Biochemist: The target is a DsrE family protein from Rhodospirillales. What is the binding site like?

Structural biologist: It is a largely hydrophobic patch of helices, rich in alanine and leucine, bordered by a loop and a few polar side chains. All structures and binding effects discussed here are computed predictions, not experimental findings.

Biochemist: Here is the target sequence: MMRVMGITLADRSFERAHHAFVLAAGALALGREVVLFGGGLSVAALCRDWSSLDDVGLDQMFQSRGVAGFETLRSAIFELGGEVLACEAGMKASGLTQADLCPSVRICGVTTFLERTIDAQILSL

And the starting design, a 94-residue minibinder: QNPLEEDFLKEFVKTLKESAKLGLDSEIIEDFLSLFFSMLKKMQNTVQEVKAAAGDKGPEEVEAILNKKLEKLFKDEFKKLQKVVDKAIKRHNQ

Backbone model:
Amino acid sequence: MMRVMGITLADRSFERAHHAFVLAAGALALGREVVLFGGGLSVAALCRDWSSLDDVGLDQMFQSRGVAGFETLRSAIFELGGEVLACEAGMKASGLTQADLCPSVRICGVTTFLERTIDAQILSL
Amino acid sequence: QNPLEEDFLKEFVKTLKESAKLGLDSEIIEDFLSLFFSMLKKMQNTVQEVKAAAGDKGPEEVEAILNKKLEKLFKDEFKKLQKVVDKAIKRHNQ
Repeated sequence: MMRVMGITLADRSFERAHHAFVLAAGALALGREVVLFGGGLSVAALCRDWSSLDDVGLDQMFQSRGVAGFETLRSAIFELGGEVLACEAGMKASGLTQADLCPSVRICGVTTFLERTIDAQILSL
Repeated sequence: QNPLEEDFLKEFVKTLKESAKLGLDSEIIEDFLSLFFSMLKKMQNTVQEVKAAAGDKGPEEVEAILNKKLEKLFKDEFKKLQKVVDKAIKRHNQ
């Protein structure tokens, strides 16, 4: 039995969010269950419009060099059934609501993430 | 969001889960992940190429062209996946 992978993010870094999505997509591709939690200002990575992340220009550079893009990775995570959670406190801090988020993203508190990942492998980025 | 992409991704993962029962060493895992991420990039490129070439075609015609190209892509990528599976089978039988 493969353990659940829990992944947390905390800031507006495009590169950290992109790397988290690589890990999530890879784990899902290996058949693992994934819970991804956007804490703090990282909720920006879970919005339909993610242009407020730092250094978003890296996305085009990554794609030009054969690295899967931000949108492609997110789409794969949603299609493969990744559970994506946005921190309620982070949403309030950012002035965001459910309408700003990708449709599959649920708003919750950190305790929901902790309960979902009690016996999980945890990666904090 | 395209149903064909969703179905293919699920079949890709299902195939890996079945082959994992044979035992996967690090080389086979790397082969699979390399193929998976290469496939994601090719899917994105296919969508972009069809959209760029659409001109004044209607949305139904554009979708039909896209689905035809994605079907060919997925057949080609599934052949590569089968080679990774065959490698896993061979190592299991050694």

The first candidate is I29F/F36Y. What do those residues touch?

Structural biologist: Both sit in binder helix 2. Ile29 grazes target Leu30, while Phe36 rests against target Ala25, Ala29 and Leu80. The candidate scores far below the starting design, which remains the incumbent, our best so far. No reliable bound arrangement emerges. Burying a hydroxyl among nonpolar residues may be costly, but the two edits cannot be separated here.

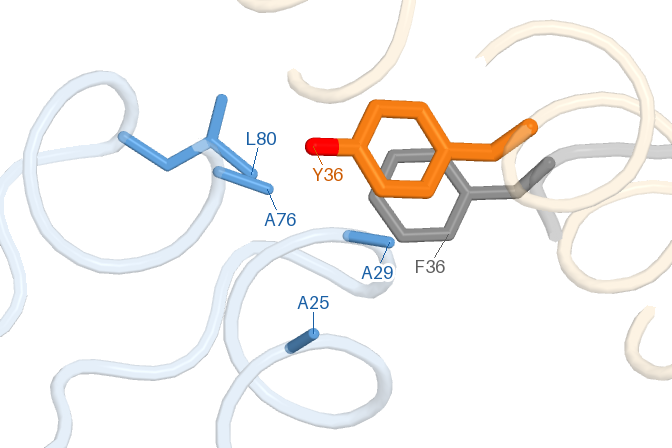
F36Y laid onto the earlier design's pose, with the old side chain gray, the new one orange, and target Ala25, Ala29, Ala76 and Leu80 blue. The close-ups each come from a single predicted structure, whose polar contacts are dashed; the text counts only contacts that most of the models share.

Biochemist: What about F37I?

Structural biologist: Phe37, also in binder helix 2, covers target Val22, Ala25, Gly26 and Leu73. This candidate is expected to be a much weaker binder, and its placement is uncertain. The target's small alanine and glycine probably leave a hollow that a flat ring fills better than the shorter, branched isoleucine.

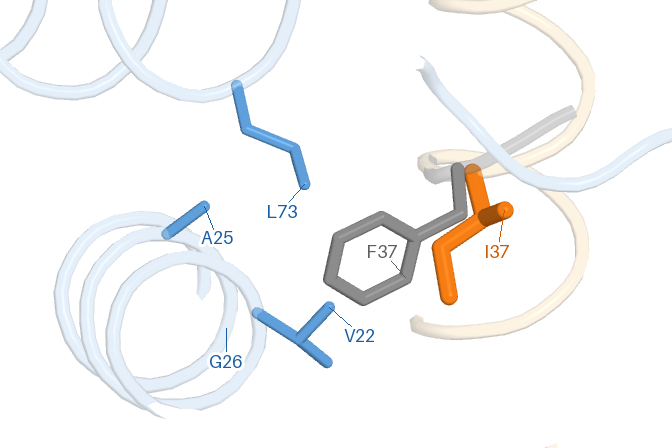
F37I laid onto the earlier design's pose, beside target Val22, Ala25, Gly26 and Leu73.

Biochemist: How does L9W fare, in binder helix 1?

Structural biologist: Binder Leu9 lies against target Leu80. The edit is predicted to be strongly deleterious. There is no trustworthy pose to inspect, but tryptophan may be too bulky for a spot where two leucines meet.

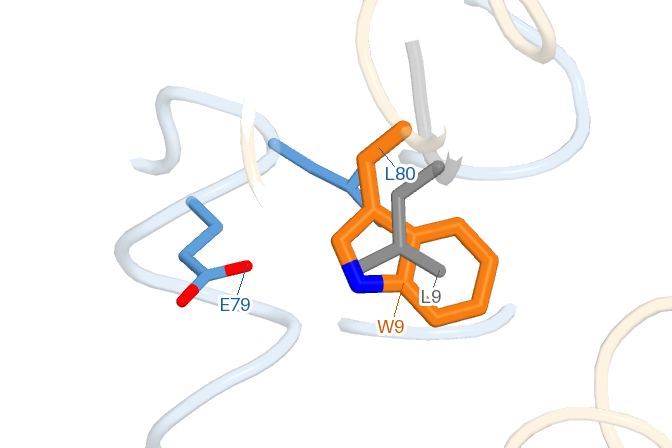
L9W with target Glu79 and Leu80.

Biochemist: And F36Y/Q44Y?

Structural biologist: Binder Phe36 occupies its alanine and leucine patch, and Gln44, further along helix 2, hydrogen-bonds to target Gln63 and Thr72. The pair scores far below the incumbent, with no dependable pose. Suspicion falls on F36Y because both candidates carrying it fare badly, though losing the glutamine's hydrogen bonds could also matter.

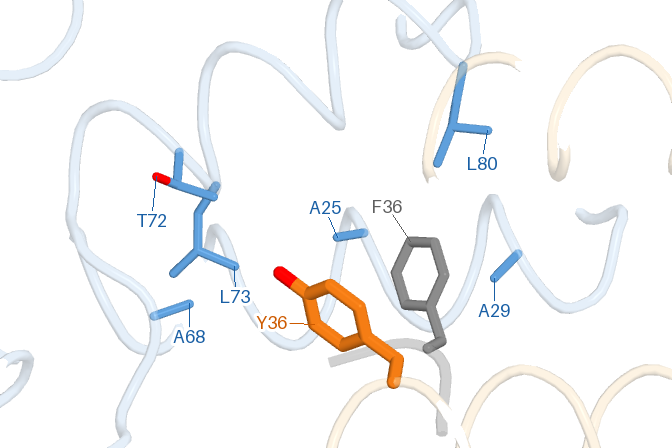
F36Y amid target Ala25, Ala29, Ala68, Thr72, Leu73 and Leu80.

Biochemist: What happens with E5F?

Structural biologist: Glu5, early in binder helix 1, has no lasting contact with the target. The candidate scores above the incumbent and replaces it. Phe5 reaches target Ser75, Ala76 and Glu79, probably extending the buried surface. Elsewhere, binder Lys41 trades its hydrogen bond to the backbone of target Gln63 for one to the backbone of Gly66.

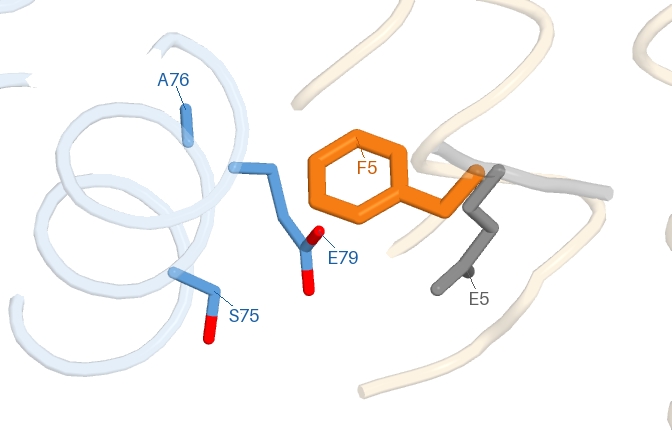
E5F beside target Ser75, Ala76 and Glu79.

Biochemist: With Phe5 in the binder, what does L16Y do?

Structural biologist: Leu16 in binder helix 1 touches target Leu30. The edit is predicted to be beneficial and is carried forward. Tyr16 keeps that contact, and binder Ile29 now settles against Leu30 too, although Lys41 loses its new hydrogen bond. The broader side chain may help enclose the target leucine.

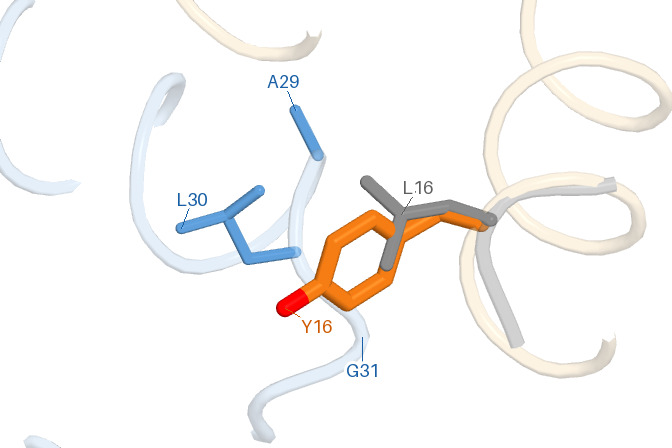
L16Y near target Ala29, Leu30 and Gly31.

Biochemist: Y16F removes just the hydroxyl. What follows?

Structural biologist: Binder Tyr16 leans on target Leu30. With phenylalanine, the design is expected to be a weaker binder, so tyrosine stays. Phe16 only skims Leu30, and binder Phe12 loses contact with target Ala29. The hydroxyl may help position the ring, though no hydrogen bond to the target explains the preference.

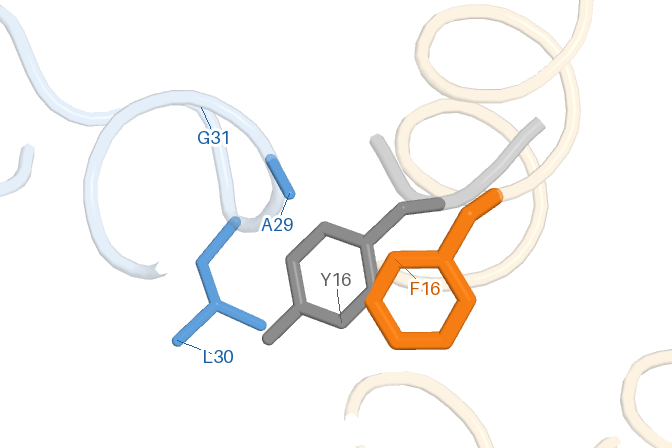
Y16F near target Ala29, Leu30 and Gly31.

Biochemist: What about F36A?

Structural biologist: Binder Phe36 still bridges target Ala25, Ala29 and Leu80. Alanine scores far below the incumbent, and the binder can no longer be placed with confidence. A methyl group presumably leaves a cavity where the ring was. This single edit shows that the position matters in its own right.

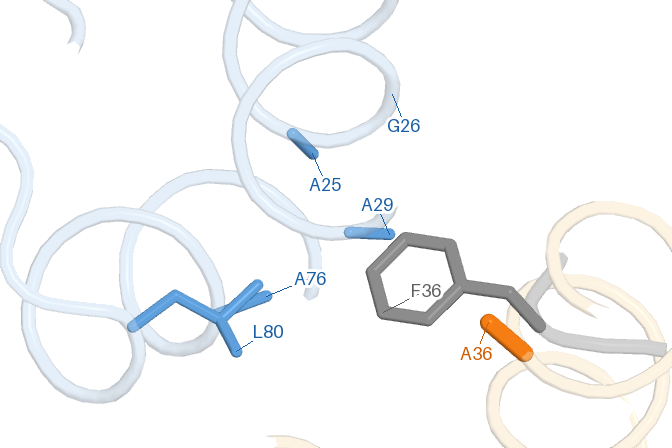
F36A with target Ala25, Gly26, Ala29, Ala76 and Leu80.

Biochemist: How does V13A/K17S compare?

Structural biologist: In binder helix 1, Val13 contacts target Ala29, and Lys17 lies over target Gly31. Together the edits are predicted to be highly deleterious. Ala13 only brushes target Ala29 and Leu80, and Ser17 makes no consistent contact. Against such small target residues, the binder probably has to supply the reach, though either edit could account for most of the loss.

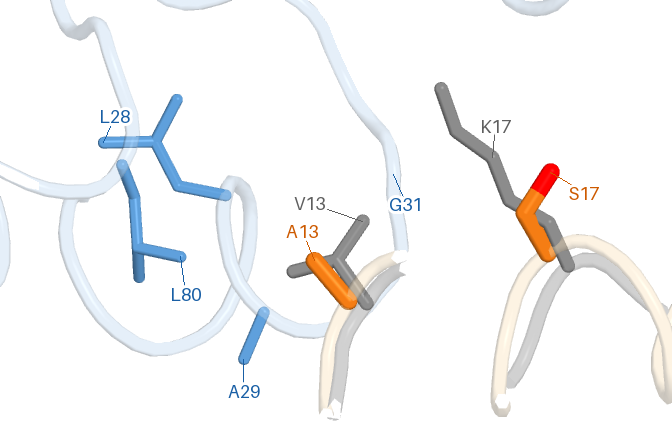
V13A/K17S opposite target Leu28, Ala29, Gly31 and Leu80.

Biochemist: And Q1S/M43Y?

Structural biologist: Gln1, at the binder's N-terminus, lightly touches target Glu79, and Met43 in helix 2 is just within reach of target Thr72. The candidate is expected to be a stronger binder and becomes the incumbent. Ser1 grazes target Ser75 and Glu79, while Tyr43 remains marginal at Thr72. Binder Val13 regains target Leu80, and Phe5 slips off Glu79. These small shifts do not explain the gain.

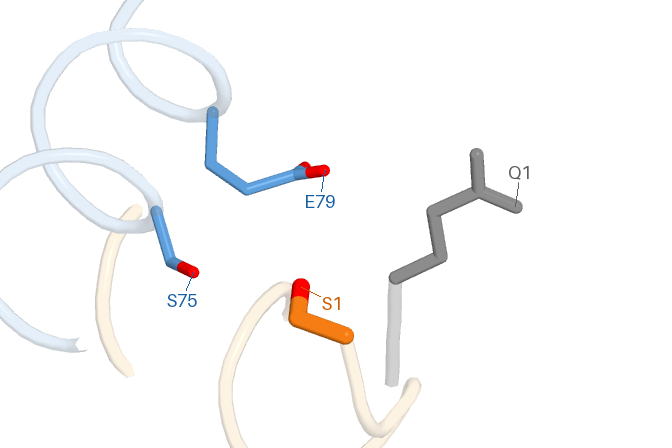
Q1S beside target Ser75 and Glu79.

Biochemist: What does F12V/Y16F do?

Structural biologist: Phe12 and Tyr16, a turn apart in binder helix 1, meet target Ala29 and Leu30 respectively. The result scores below the incumbent. Val12 has no stable contact, while Phe16 holds on to Leu30 and binder Phe32 moves against both target residues. Valine may be too short, but Y16F is already unfavorable alone, so the share due to F12V is unclear.

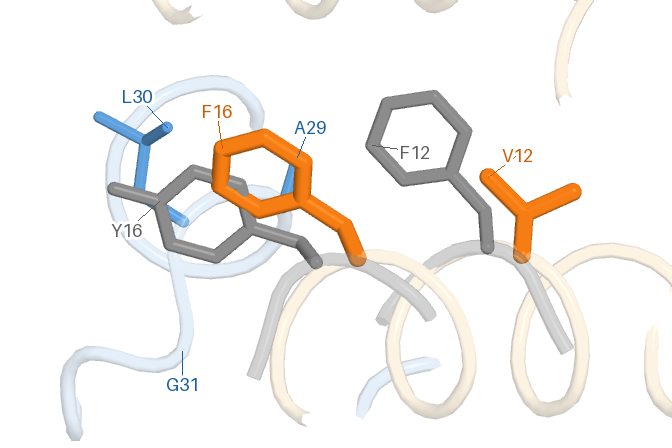
F12V/Y16F with target Ala29, Leu30 and Gly31.

Biochemist: How about E6Y?

Structural biologist: Glu6 in binder helix 1 sits against target Glu79, putting two negative charges close together. The edit is predicted to be neutral, so the incumbent stands. Tyr6 keeps the contact and binder Phe5 returns to Glu79, but Val13 loses target Leu80. Perhaps water screens the repulsion enough that removing it gains little.

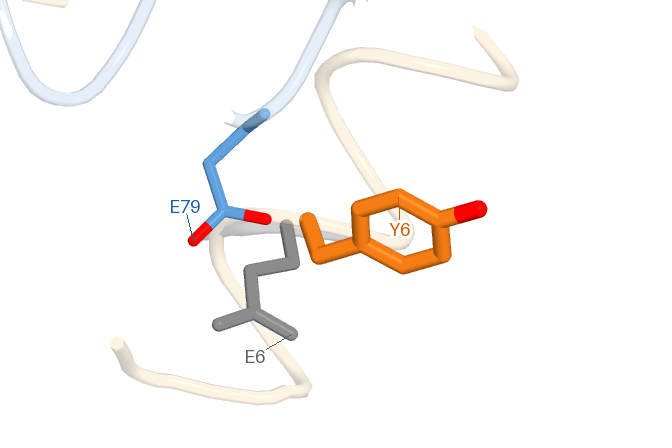
E6Y next to target Glu79.

Biochemist: What comes of S1K/F5Y?

Structural biologist: In the incumbent, binder Ser1 is loosely in touch with target Ser75 and Glu79, and Phe5 with Ser75 and Ala76. The candidate scores about level and is not kept. Lys1 only skims Glu79. Tyr5 lies against Ser75 and Glu79, hydrogen-bonding to Ser75 and the Ala76 backbone. Those bonds may merely repay the cost of taking the hydroxyl out of water.

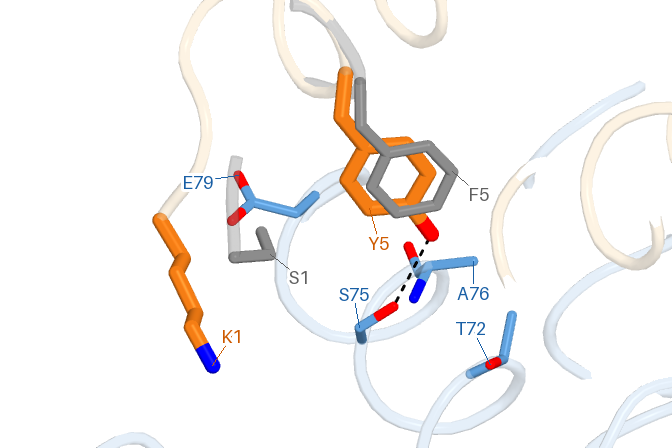
S1K/F5Y with target Thr72, Ser75, Ala76 and Glu79.

Biochemist: And E6R/K41V?

Structural biologist: Binder Glu6 still faces target Glu79, and Lys41 in helix 2 touches target Gly66. This pair scores above the incumbent and takes its place. Arg6 puts a positive side chain against Glu79, though no salt bridge is evident. Val41 fits along the target loop at Gly66, Val67 and Ala68, and binder Gln44 gains a hydrogen bond to the Val67 backbone. Better charge matching, a closer fit to the loop, or both could be responsible.

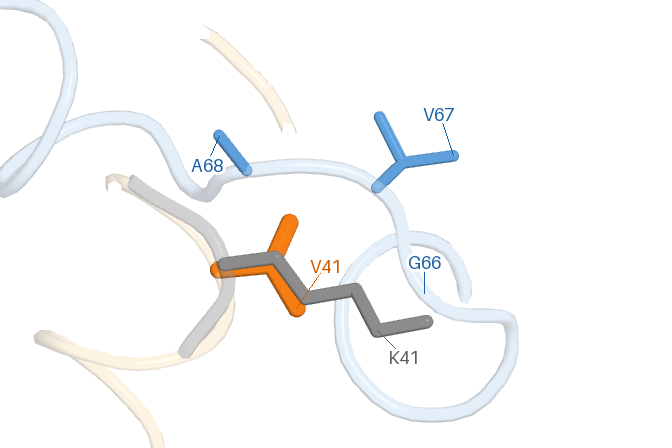
K41V along target Gly66, Val67 and Ala68.

Biochemist: What does Q48E change?

Structural biologist: Gln48 in binder helix 2 hydrogen-bonds to target Gln63. Predicted binding is about unchanged, and glutamine is retained. Glu48 has no persistent contact with the target, which suggests that this peripheral hydrogen bond contributes little.

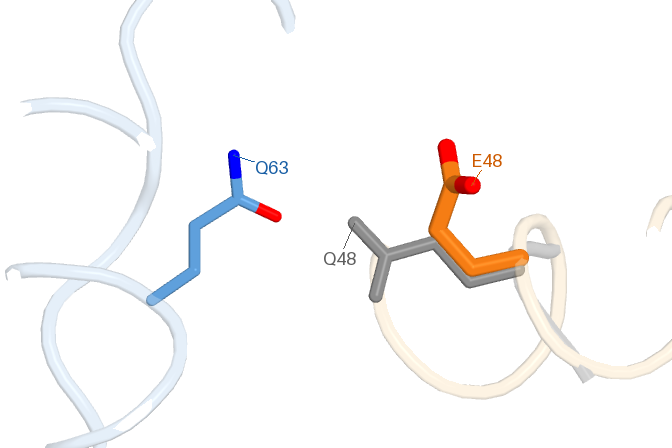
Q48E near target Gln63.

Biochemist: How does V41A/D76K fare?

Structural biologist: Binder Val41 lines the target loop from Gly66 to Ala68, whereas Asp76 in binder helix 3 makes no regular target contact. The combination is predicted to be neutral, leaving the incumbent in place. Ala41 only grazes Gly66 and Ala68, and Lys76 stays out of the interface. Valine's fuller contact therefore seems dispensable, unless the other edit offsets its loss.

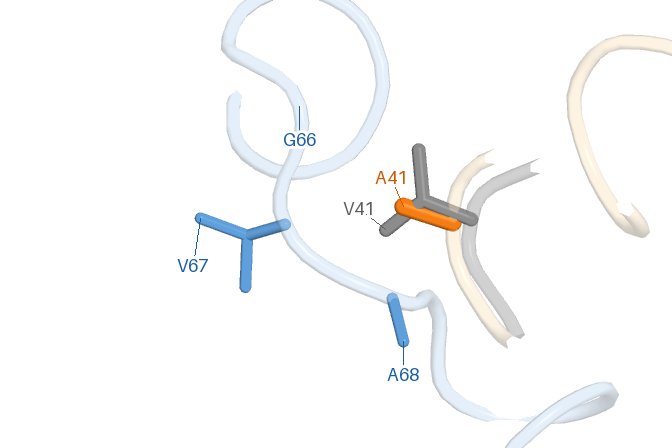
V41A along target Gly66, Val67 and Ala68.

Biochemist: Which design ranks highest overall?

Structural biologist: The one carrying Q1S/E5F/E6R/L16Y/K41V/M43Y. It scores far above the start, and its interface is predicted with confidence.

Its sequence is: SNPLFRDFLKEFVKTYKESAKLGLDSEIIEDFLSLFFSMLVKYQNTVQEVKAAAGDKGPEEVEAILNKKLEKLFKDEFKKLQKVVDKAIKRHNQ

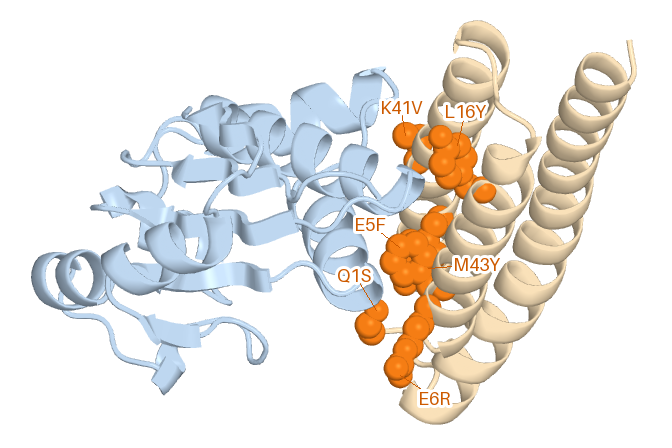
The whole final complex, with the target pale blue, the binder pale orange and side chains that differ from the start as orange spheres.

Biochemist: So what does this target want from a binder?

Structural biologist: The predictions favor a closely fitted hydrophobic face on two helices. At its center, binder Phe36 covers target Ala25, Ala29 and Leu80, binder Phe37 covers target Val22, Gly26 and Leu73, and binder Leu9 meets Leu80. Binder Leu33 and Leu40 add to this face, although no candidate varies them. Nearby, the preferred designs keep binder Phe12, Val13 and Lys17, which are long enough to reach target Ala29 or Gly31.

At the edges, they favor an aromatic ring at binder position 5, against target Ser75 and Ala76, and tyrosine at 16, against target Leu30. Binder Gln44 supplies hydrogen bonds to target Thr72 and the loop backbone. The binder's Arg6 with Val41, and Ser1 with Tyr43, are supported only as pairs, and alanine also appears tolerated at 41.

They argue against reshaping the binder's center with tryptophan at 9, isoleucine at 37, or alanine and probably tyrosine at 36, and against shortening 13 and 17 together. Gaining or losing a hydrogen bond at the rim is expected to matter much less than preserving that central fit.